Mutating a minibinder against a Bacteroidota phosphohydrolase

Target, a phosphohydrolase from Bacteroidota (possibly a single domain): MNIDPIEIIKRFYSPSGLLYALLVKHSADVANLAVEVVRKHPELGADEQFVREAAMLHDIGVCRTDAPDIYCFGTEPYIRHGFLGAEMLREIGLPMHARVAERHTGTGLTPEVLAEKGIILPPGIYTPQSIEEKIVCFADKFFSKSNPDRMKSPDKIRKSMAKYGEESVKRWDDMYALFG

Starting binder: LAEFVKRFSDAQLERMVERGKRALDRRKDEVRAAGGKPFKDAEVRAIIRLINALHDELWRREQARQ

Folding the sequences together gives this model.
């Protein structure tokens, strides 16, 4: 089923605003790379249209977080943006897109990562499970909202995963072997 | 701040956005020249909050016109 991610984003973001410009740029870059991965790996059987939609919506919860370098003055820690986006998407009847959003942070927020970082979330799965969820999570690592004109190298991404522990680095290596 | 911006016309809000963006750029440059990080500066943050409130009110008015 086709939805219009831009119209959904506009329900929560002022389209002339500074944050909207950064969000849409980032989300489009992630969507384009994610679709490239789908097209380069037809054996994976991923749903291209869903991947495009989910990538466009994956960061919709950012407006609820405290991230002043991207013009956000919400009250929540940035690490929760995936969970918050999932709540927003479920409220509007998009539970599969919500799963992508809540599962995309790092290489997934396992119970071990949540405990180590002191992150409190309701019971649930916060690691990518479906092939589409994994593709969006993978593509997302290449693009920063705070430095939008640059695509990260795989080595830089790998180093950044170390802040989540060695298992997060291994999950990145697995993703890179599959989609790289 | 959300209530404050409602007292102005569309034209006033648009001009305040433009002035705010110029002030934001100037203050970011001042902070960088002093060796600081713009997004940690209280004045930079205050200007961004104002710009956000201005854009939000303009968008609210646009939605109300449909």
């Amino acid at each position: 089923m086709n939805i219009d991610p831009i119209e959904i984003i506009k329900r929560f973001y002022s389209p002339s605003g500074l944050l909207y410009a950064l969000l849409v740029k980032h989300s489009a870059d992630v969507a384009n790379l994610a679709v490239e991965v789908v097209r380069k790996h037809p054996e994976l059987g991923a749903d291209e249209q869903f991947v495009r939609e989910a990538a466009m919506l994956h960061d919709i919860g950012v407006c609820r977080t405290d991230a002043p370098d991207i013009y956000c003055f919400g009250t929540e820690p940035y690490i929760r943006h995936g969970f918050l986006g999932a709540e927003m998407l479920r409220e509007i009847g998009l539970p599969m897109h919500a799963r992508v959003a809540e599962r995309h942070t790092g290489t997934g927020l396992t119970p071990e990562v949540l405990a180590e970082k002191g992150i409190i979330l309701p019971p649930g799965i916060y690691t990518p499970q479906s092939i589409e969820e994994k593709i969006v999570c993978f593509a997302d690592k290449f693009f920063s909202k705070s430095n939008p004109d640059r695509m990260k190298s795989p080595d830089k991404i790998r180093k950044s995963m170390a802040k989540y522990g060695e298992e997060s680095v291994k999950r990145w290596d697995d993703m890179y072997a599959l989609f790289g | 701040l959300a209530e404050f911006v409602k007292r102005f016309s569309d034209a006033q809000l648009e001009r305040m956005v433009e002035r705010g963006k110029r002030a934001l750029d100037r203050r970011k440059d001042e902070v960088r020249a002093a060796g600081g990080k713009p997004f940690k500066d209280a004045e930079v943050r205050a200007i961004i909050r104002l710009i956000n409130a201005l854009h939000d009110e303009l968008w609210r008015r646009e939605q109300a016109r449909q």

The structures and binding effects described here are computational estimates, and only experiments could confirm them.

1. The double mutant R45A/R49W came out behind the starting design in the prediction. Both arginines sat on the binder's third helix, with R45 lying against target P68 and F73, and R49 against F73. Alanine may have been too short to cover that loop, or tryptophan too bulky, but the mutant had no reliable pose and the two effects could not be separated.

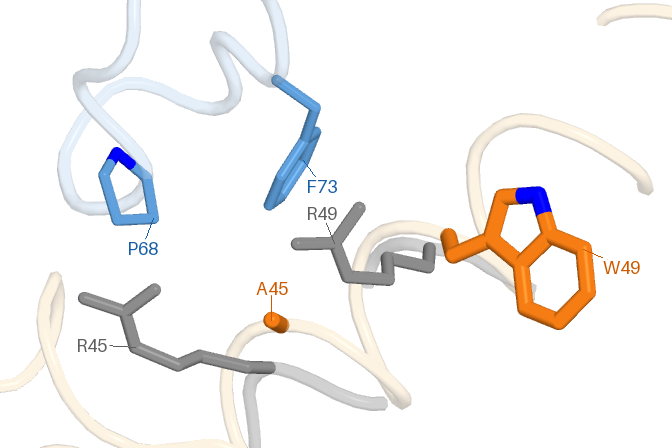
R45A/R49W near target P68 and F73, with old side chains in gray, new ones in orange and target residues in blue. These views use one predicted model apiece and draw its polar contacts as dashes; some don't hold up in repeat predictions, and the text doesn't count them.

2. With R49G, the modelled interaction got weaker. The arginine had rested on target F73, and no convincing placement was found without it. Glycine has no side chain to cover an aromatic ring and also tends to loosen helices, so either effect could have contributed.

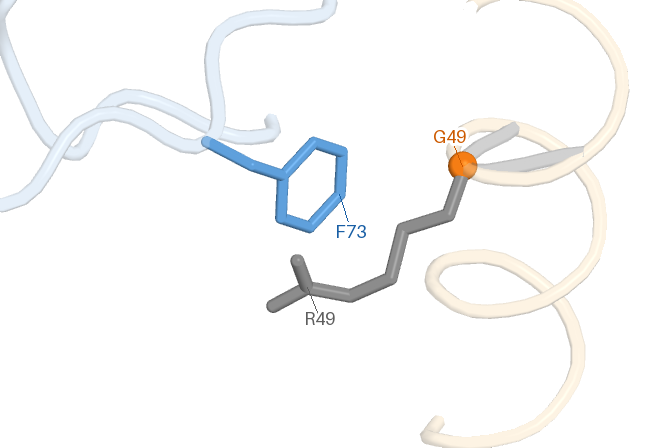
R49G beside target F73, with the mutant laid onto the parent's pose.

3. W59E was predicted to bind worse. Further along the third helix, W59 had packed against target K10, S14 and P15 and hydrogen-bonded to the K10 backbone. Glutamate offers neither a broad ring nor an NH donor, which probably explains why the mutant's position on the target became uncertain.

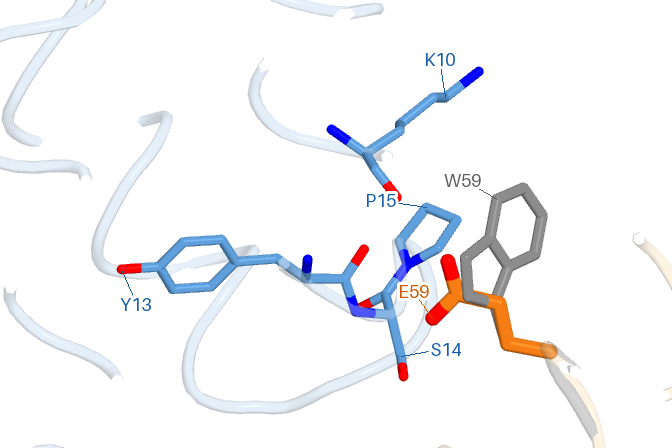
W59E near target K10, Y13, S14 and P15, with the mutant laid onto the parent's pose.

4. The modelled interface deteriorated with R45G, and no dependable pose emerged. Arginine's long stem can serve as a nonpolar packing surface, and here it had covered target P68 and F73. Glycine presumably left that patch bare while making the helix more flexible.

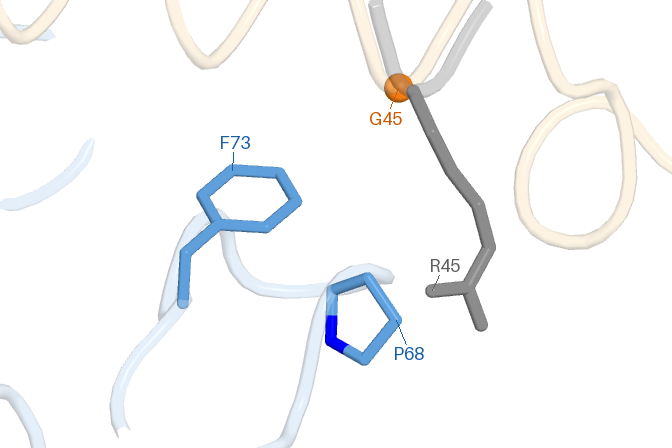
R45G next to target P68 and F73.

5. N52L was inferior by the score. The amide of binder N52, on the third helix, had hydrogen-bonded to the backbone of target Y71. Leucine is similar in size but cannot make that bond, so the loss of a clear pose suggested that this spot needed a polar partner.

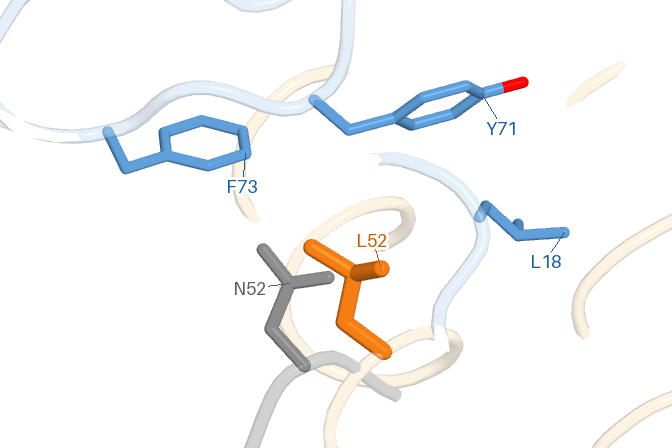
N52L among target L18, Y71 and F73.

6. F39N came out behind in the prediction. From a binder loop, F39 had leaned on target P68 and D69. Aromatic rings pack well against proline, and the smaller, polar asparagine probably could not replace that surface, although the mutant's placement was too uncertain to tell.

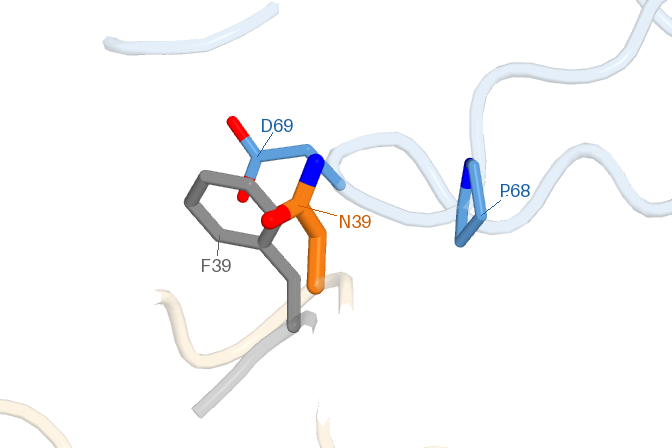
F39N beside target P68 and D69.

7. Q63R was predicted to bind far better and became the parent sequence. Near the end of the third helix, Q63 had made no steady contact, and the arginine only grazed target R11. Binder H55 also lost one of its hydrogen bonds to target S16, keeping the one to the backbone. These contacts did not explain the large gain, especially as two arginines carry like charges.

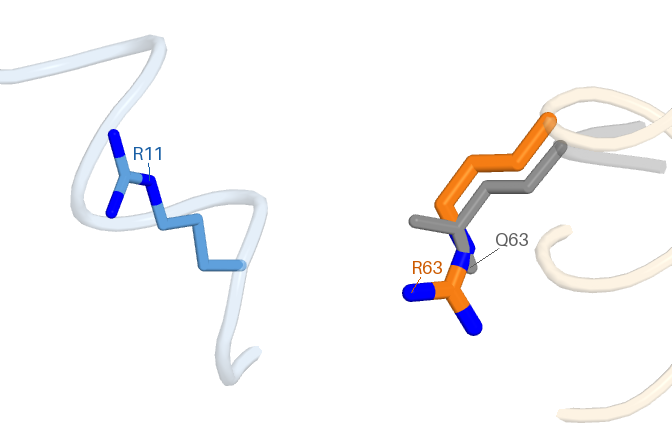
Q63R near target R11.

8. With K28P, the modelled interaction got much weaker. K28, on the binder's second helix, had only brushed target Y71. Proline lacks the backbone NH that a helix relies on, so structural distortion could have added to the loss of that light contact. The mutant could not be placed reliably.

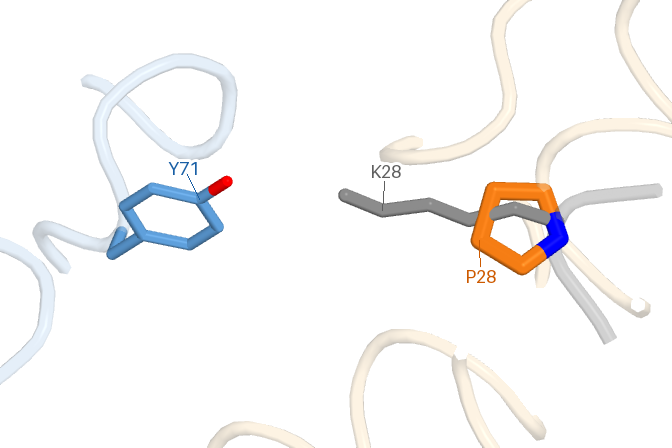
K28P near target Y71, with the mutant laid onto the parent's pose.

9. The modelled interface improved with I48A, which joined Q63R in the parent sequence. Like the isoleucine, this third-helix alanine packed against target Y71 and F73, while binder K28 gained a hydrogen bond to Y71. The smaller side chain may have let the tyrosine settle within better reach of the lysine. Alanine also suits helices better than branched isoleucine does.

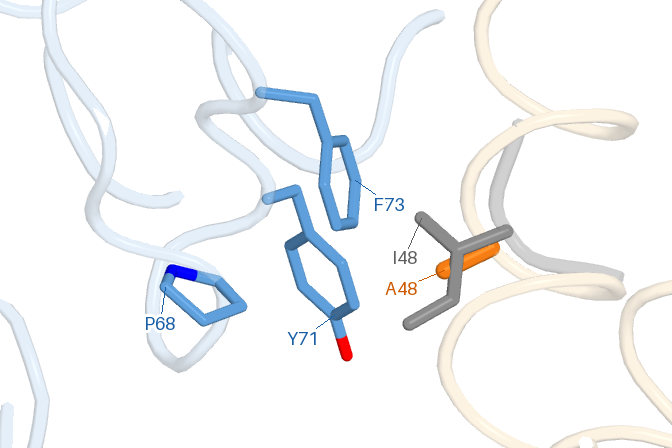
I48A against target P68, Y71 and F73.

10. F39L fell far behind the parent sequence in the prediction. In that parent, the loop phenylalanine packed against target D69, and leucine kept this contact while also reaching Y71. The contacts alone therefore did not account for the drop. Together with F39N, it suggested that the ring's size or flat shape mattered beyond simple hydrophobicity.

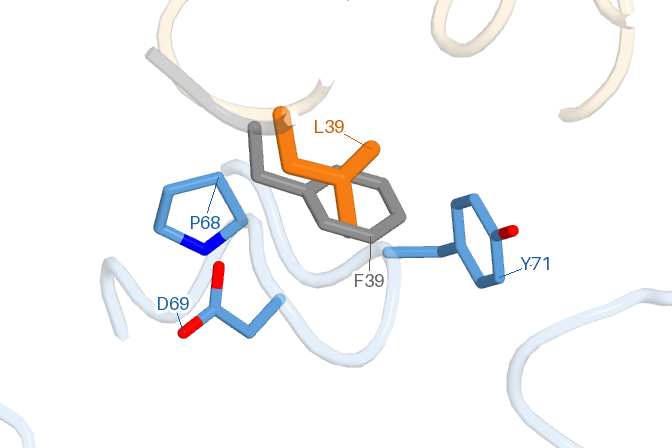
F39L near target P68, D69 and Y71.

11. H55L was predicted to bind much worse and gave no trustworthy pose. From the third helix, H55 had lain against target S16 and G17 and hydrogen-bonded to the S16 backbone. Such small residues leave a loop's backbone accessible, which probably suited a flat, polar ring better than a purely nonpolar branch.

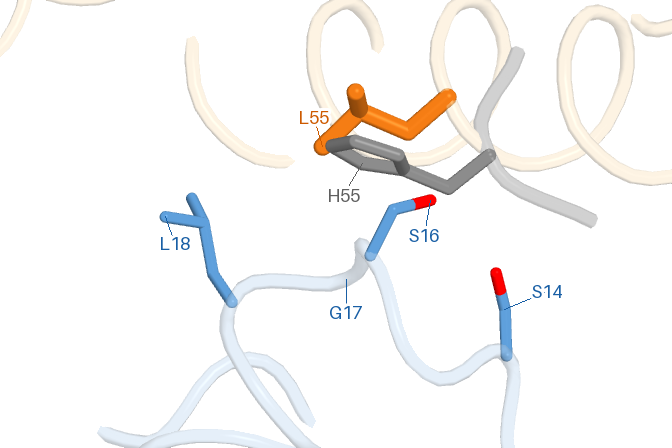
H55L beside target S14, S16, G17 and L18.

12. R45L was roughly level by the score, so the parent sequence stayed as it was. Leucine still packed against target F73 but gave up the arginine's contact with P68. Set beside the earlier R45G, this suggested that position 45 needed some bulk against F73 more than it needed a positive charge.

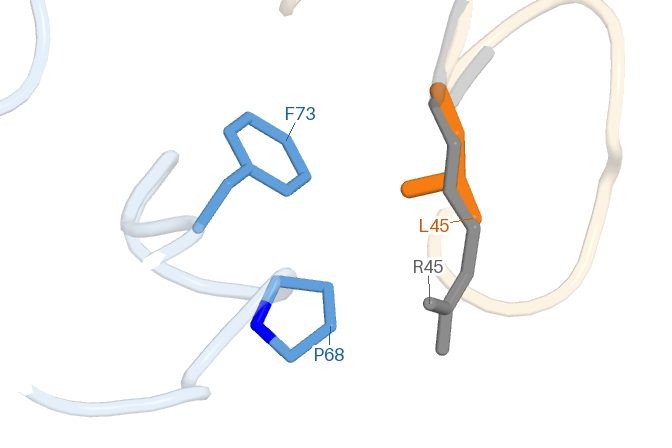
R45L next to target P68 and F73.

13. The modelled interface deteriorated sharply with D56T/W59E, and the binder shifted. On the third helix, D56 had hydrogen-bonded to target S14, whereas threonine found no steady partner. E59 traded the tryptophan's contacts with target K10, S14 and P15 for packing against S16 and hydrogen bonds to S16 and the G17 backbone. Binder K28 left target Y71 for D69, and binder R32 bonded to target S146, while binder F39 and R45 lost their packing on D69 and F73, respectively. The new polar contacts apparently did not make up for the old fit. W59E had already done poorly alone in the starting design, but each mutation's share here was unclear.

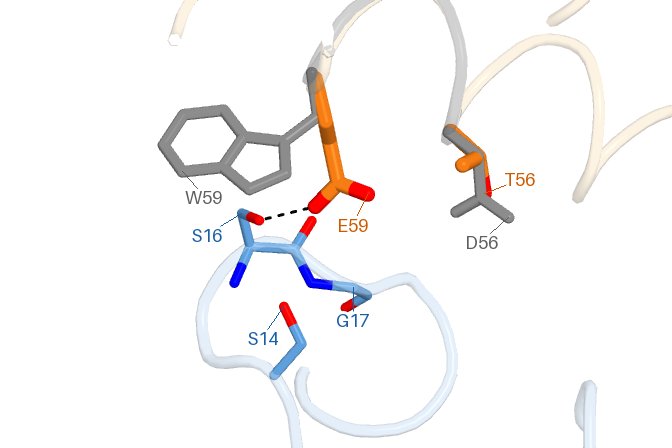
D56T/W59E near target S14, S16 and G17, with the old binder laid onto the new pose.

14. A48Q was far inferior by the score, with no well-defined pose. The binder's alanine had fitted against the rings of target Y71 and F73. Glutamine is longer and polar, so it may have crowded them or buried an amide without a partner. Both readings fit the predicted order of alanine, then isoleucine, then glutamine.

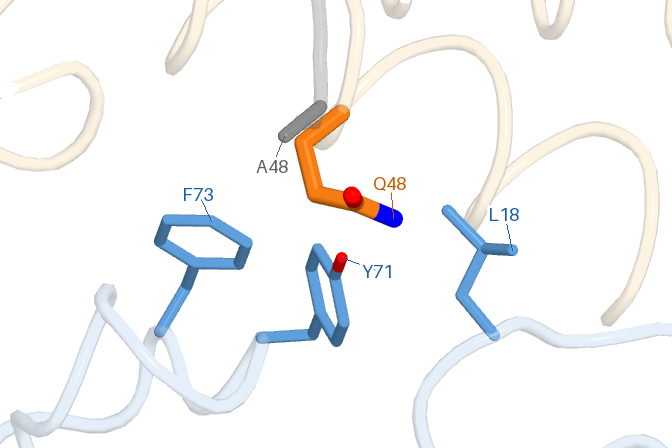
A48Q among target L18, Y71 and F73.

15. With D56S alone, the modelled interaction got far weaker and the binder's placement became doubtful. The aspartate had hydrogen-bonded to target S14. Serine can form hydrogen bonds too, but like the threonine tried earlier, it is shorter and uncharged, so reach or charge probably mattered.

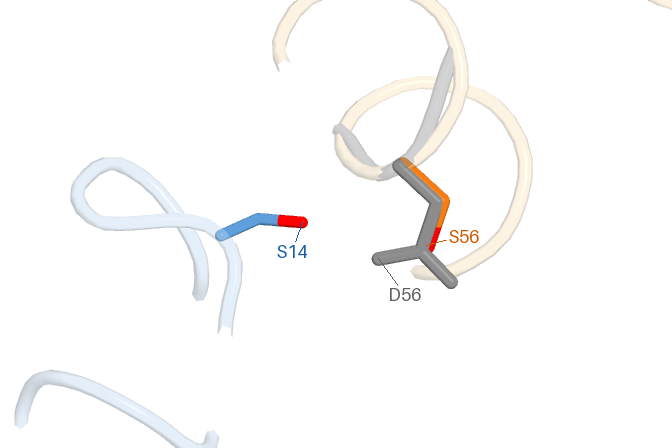
D56S beside target S14, with the mutant laid onto the parent's pose.

16. K28H came out well behind in the prediction and had no reliable pose. By this stage, the binder's lysine was hydrogen-bonding to target Y71. Histidine is shorter, stiffer and mostly neutral, and may have been unable to reach. Like proline, it lacked the long arm and terminal amine of lysine.

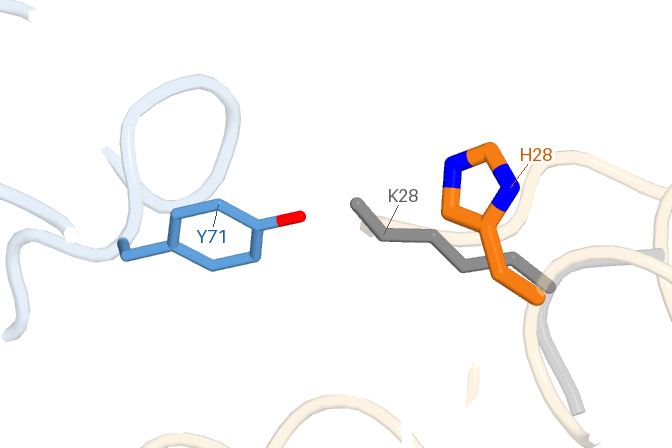
K28H near target Y71.

17. V17A/R49K was predicted to bind better and became the parent sequence. Binder position 17, on the second helix, made no steady target contact as either valine or alanine. K49 packed against target F73 as the arginine had, consistent with a long stem being useful there, and binder H55 regained its second hydrogen bond to target S16. That bond may have helped, but neither mutation was tested alone, so neither could be given the credit.

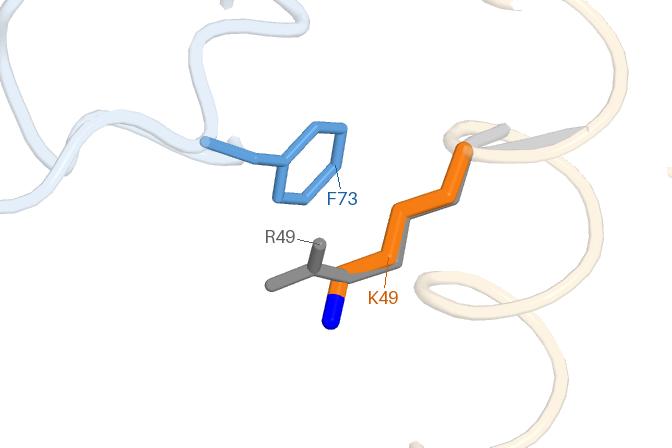
R49K against target F73.

The best design carried V17A/I48A/R49K/Q63R. It came out far ahead of the starting binder in the prediction, with a confidently modelled interface.

Final binder: LAEFVKRFSDAQLERMAERGKRALDRRKDEVRAAGGKPFKDAEVRAIAKLINALHDELWRRERARQ

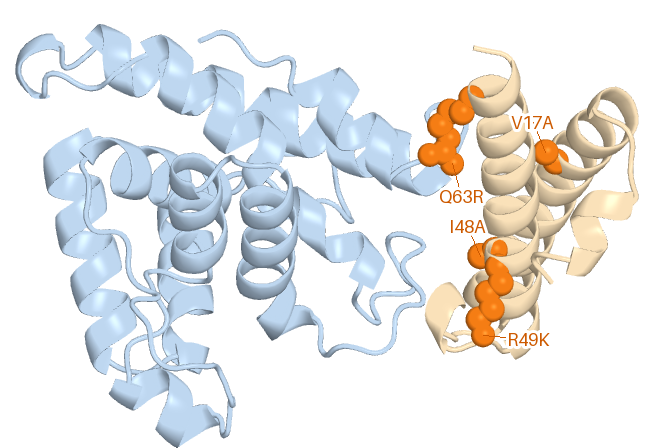
The final complex, with the target in pale blue, the binder in pale orange and side chains that differ from the start as orange spheres.

Overall, the predictions favored a binder whose third helix spanned two target patches. At the loop running from target D66 to F73, they favored a small nonpolar residue at binder position 48, an aromatic ring at 39, a long hydrogen-bond donor at 28 and an amide at 52 for the Y71 backbone. Positions 45 and 49 appeared to need enough side chain to cover target F73. Leucine was tolerated at 45, although R45 also formed a salt bridge with target D66 in the final model.

At the patch from target K10 to L18, the predictions favored binder H55 and D56 for hydrogen bonds to S16 and S14, and W59 for broad packing and its bond to the K10 backbone. Arginine was preferred at binder position 63, for reasons the contacts left unclear. Binder K21 and I51 packed against target L18, and binder L24 against Y71, but these were never varied. The changes to avoid, by these predictions, were glycine or proline at helical contact positions, leucine in place of N52 or H55, a shorter residue at 56, a larger polar one at 48, and loss of the rings at 39 or 59.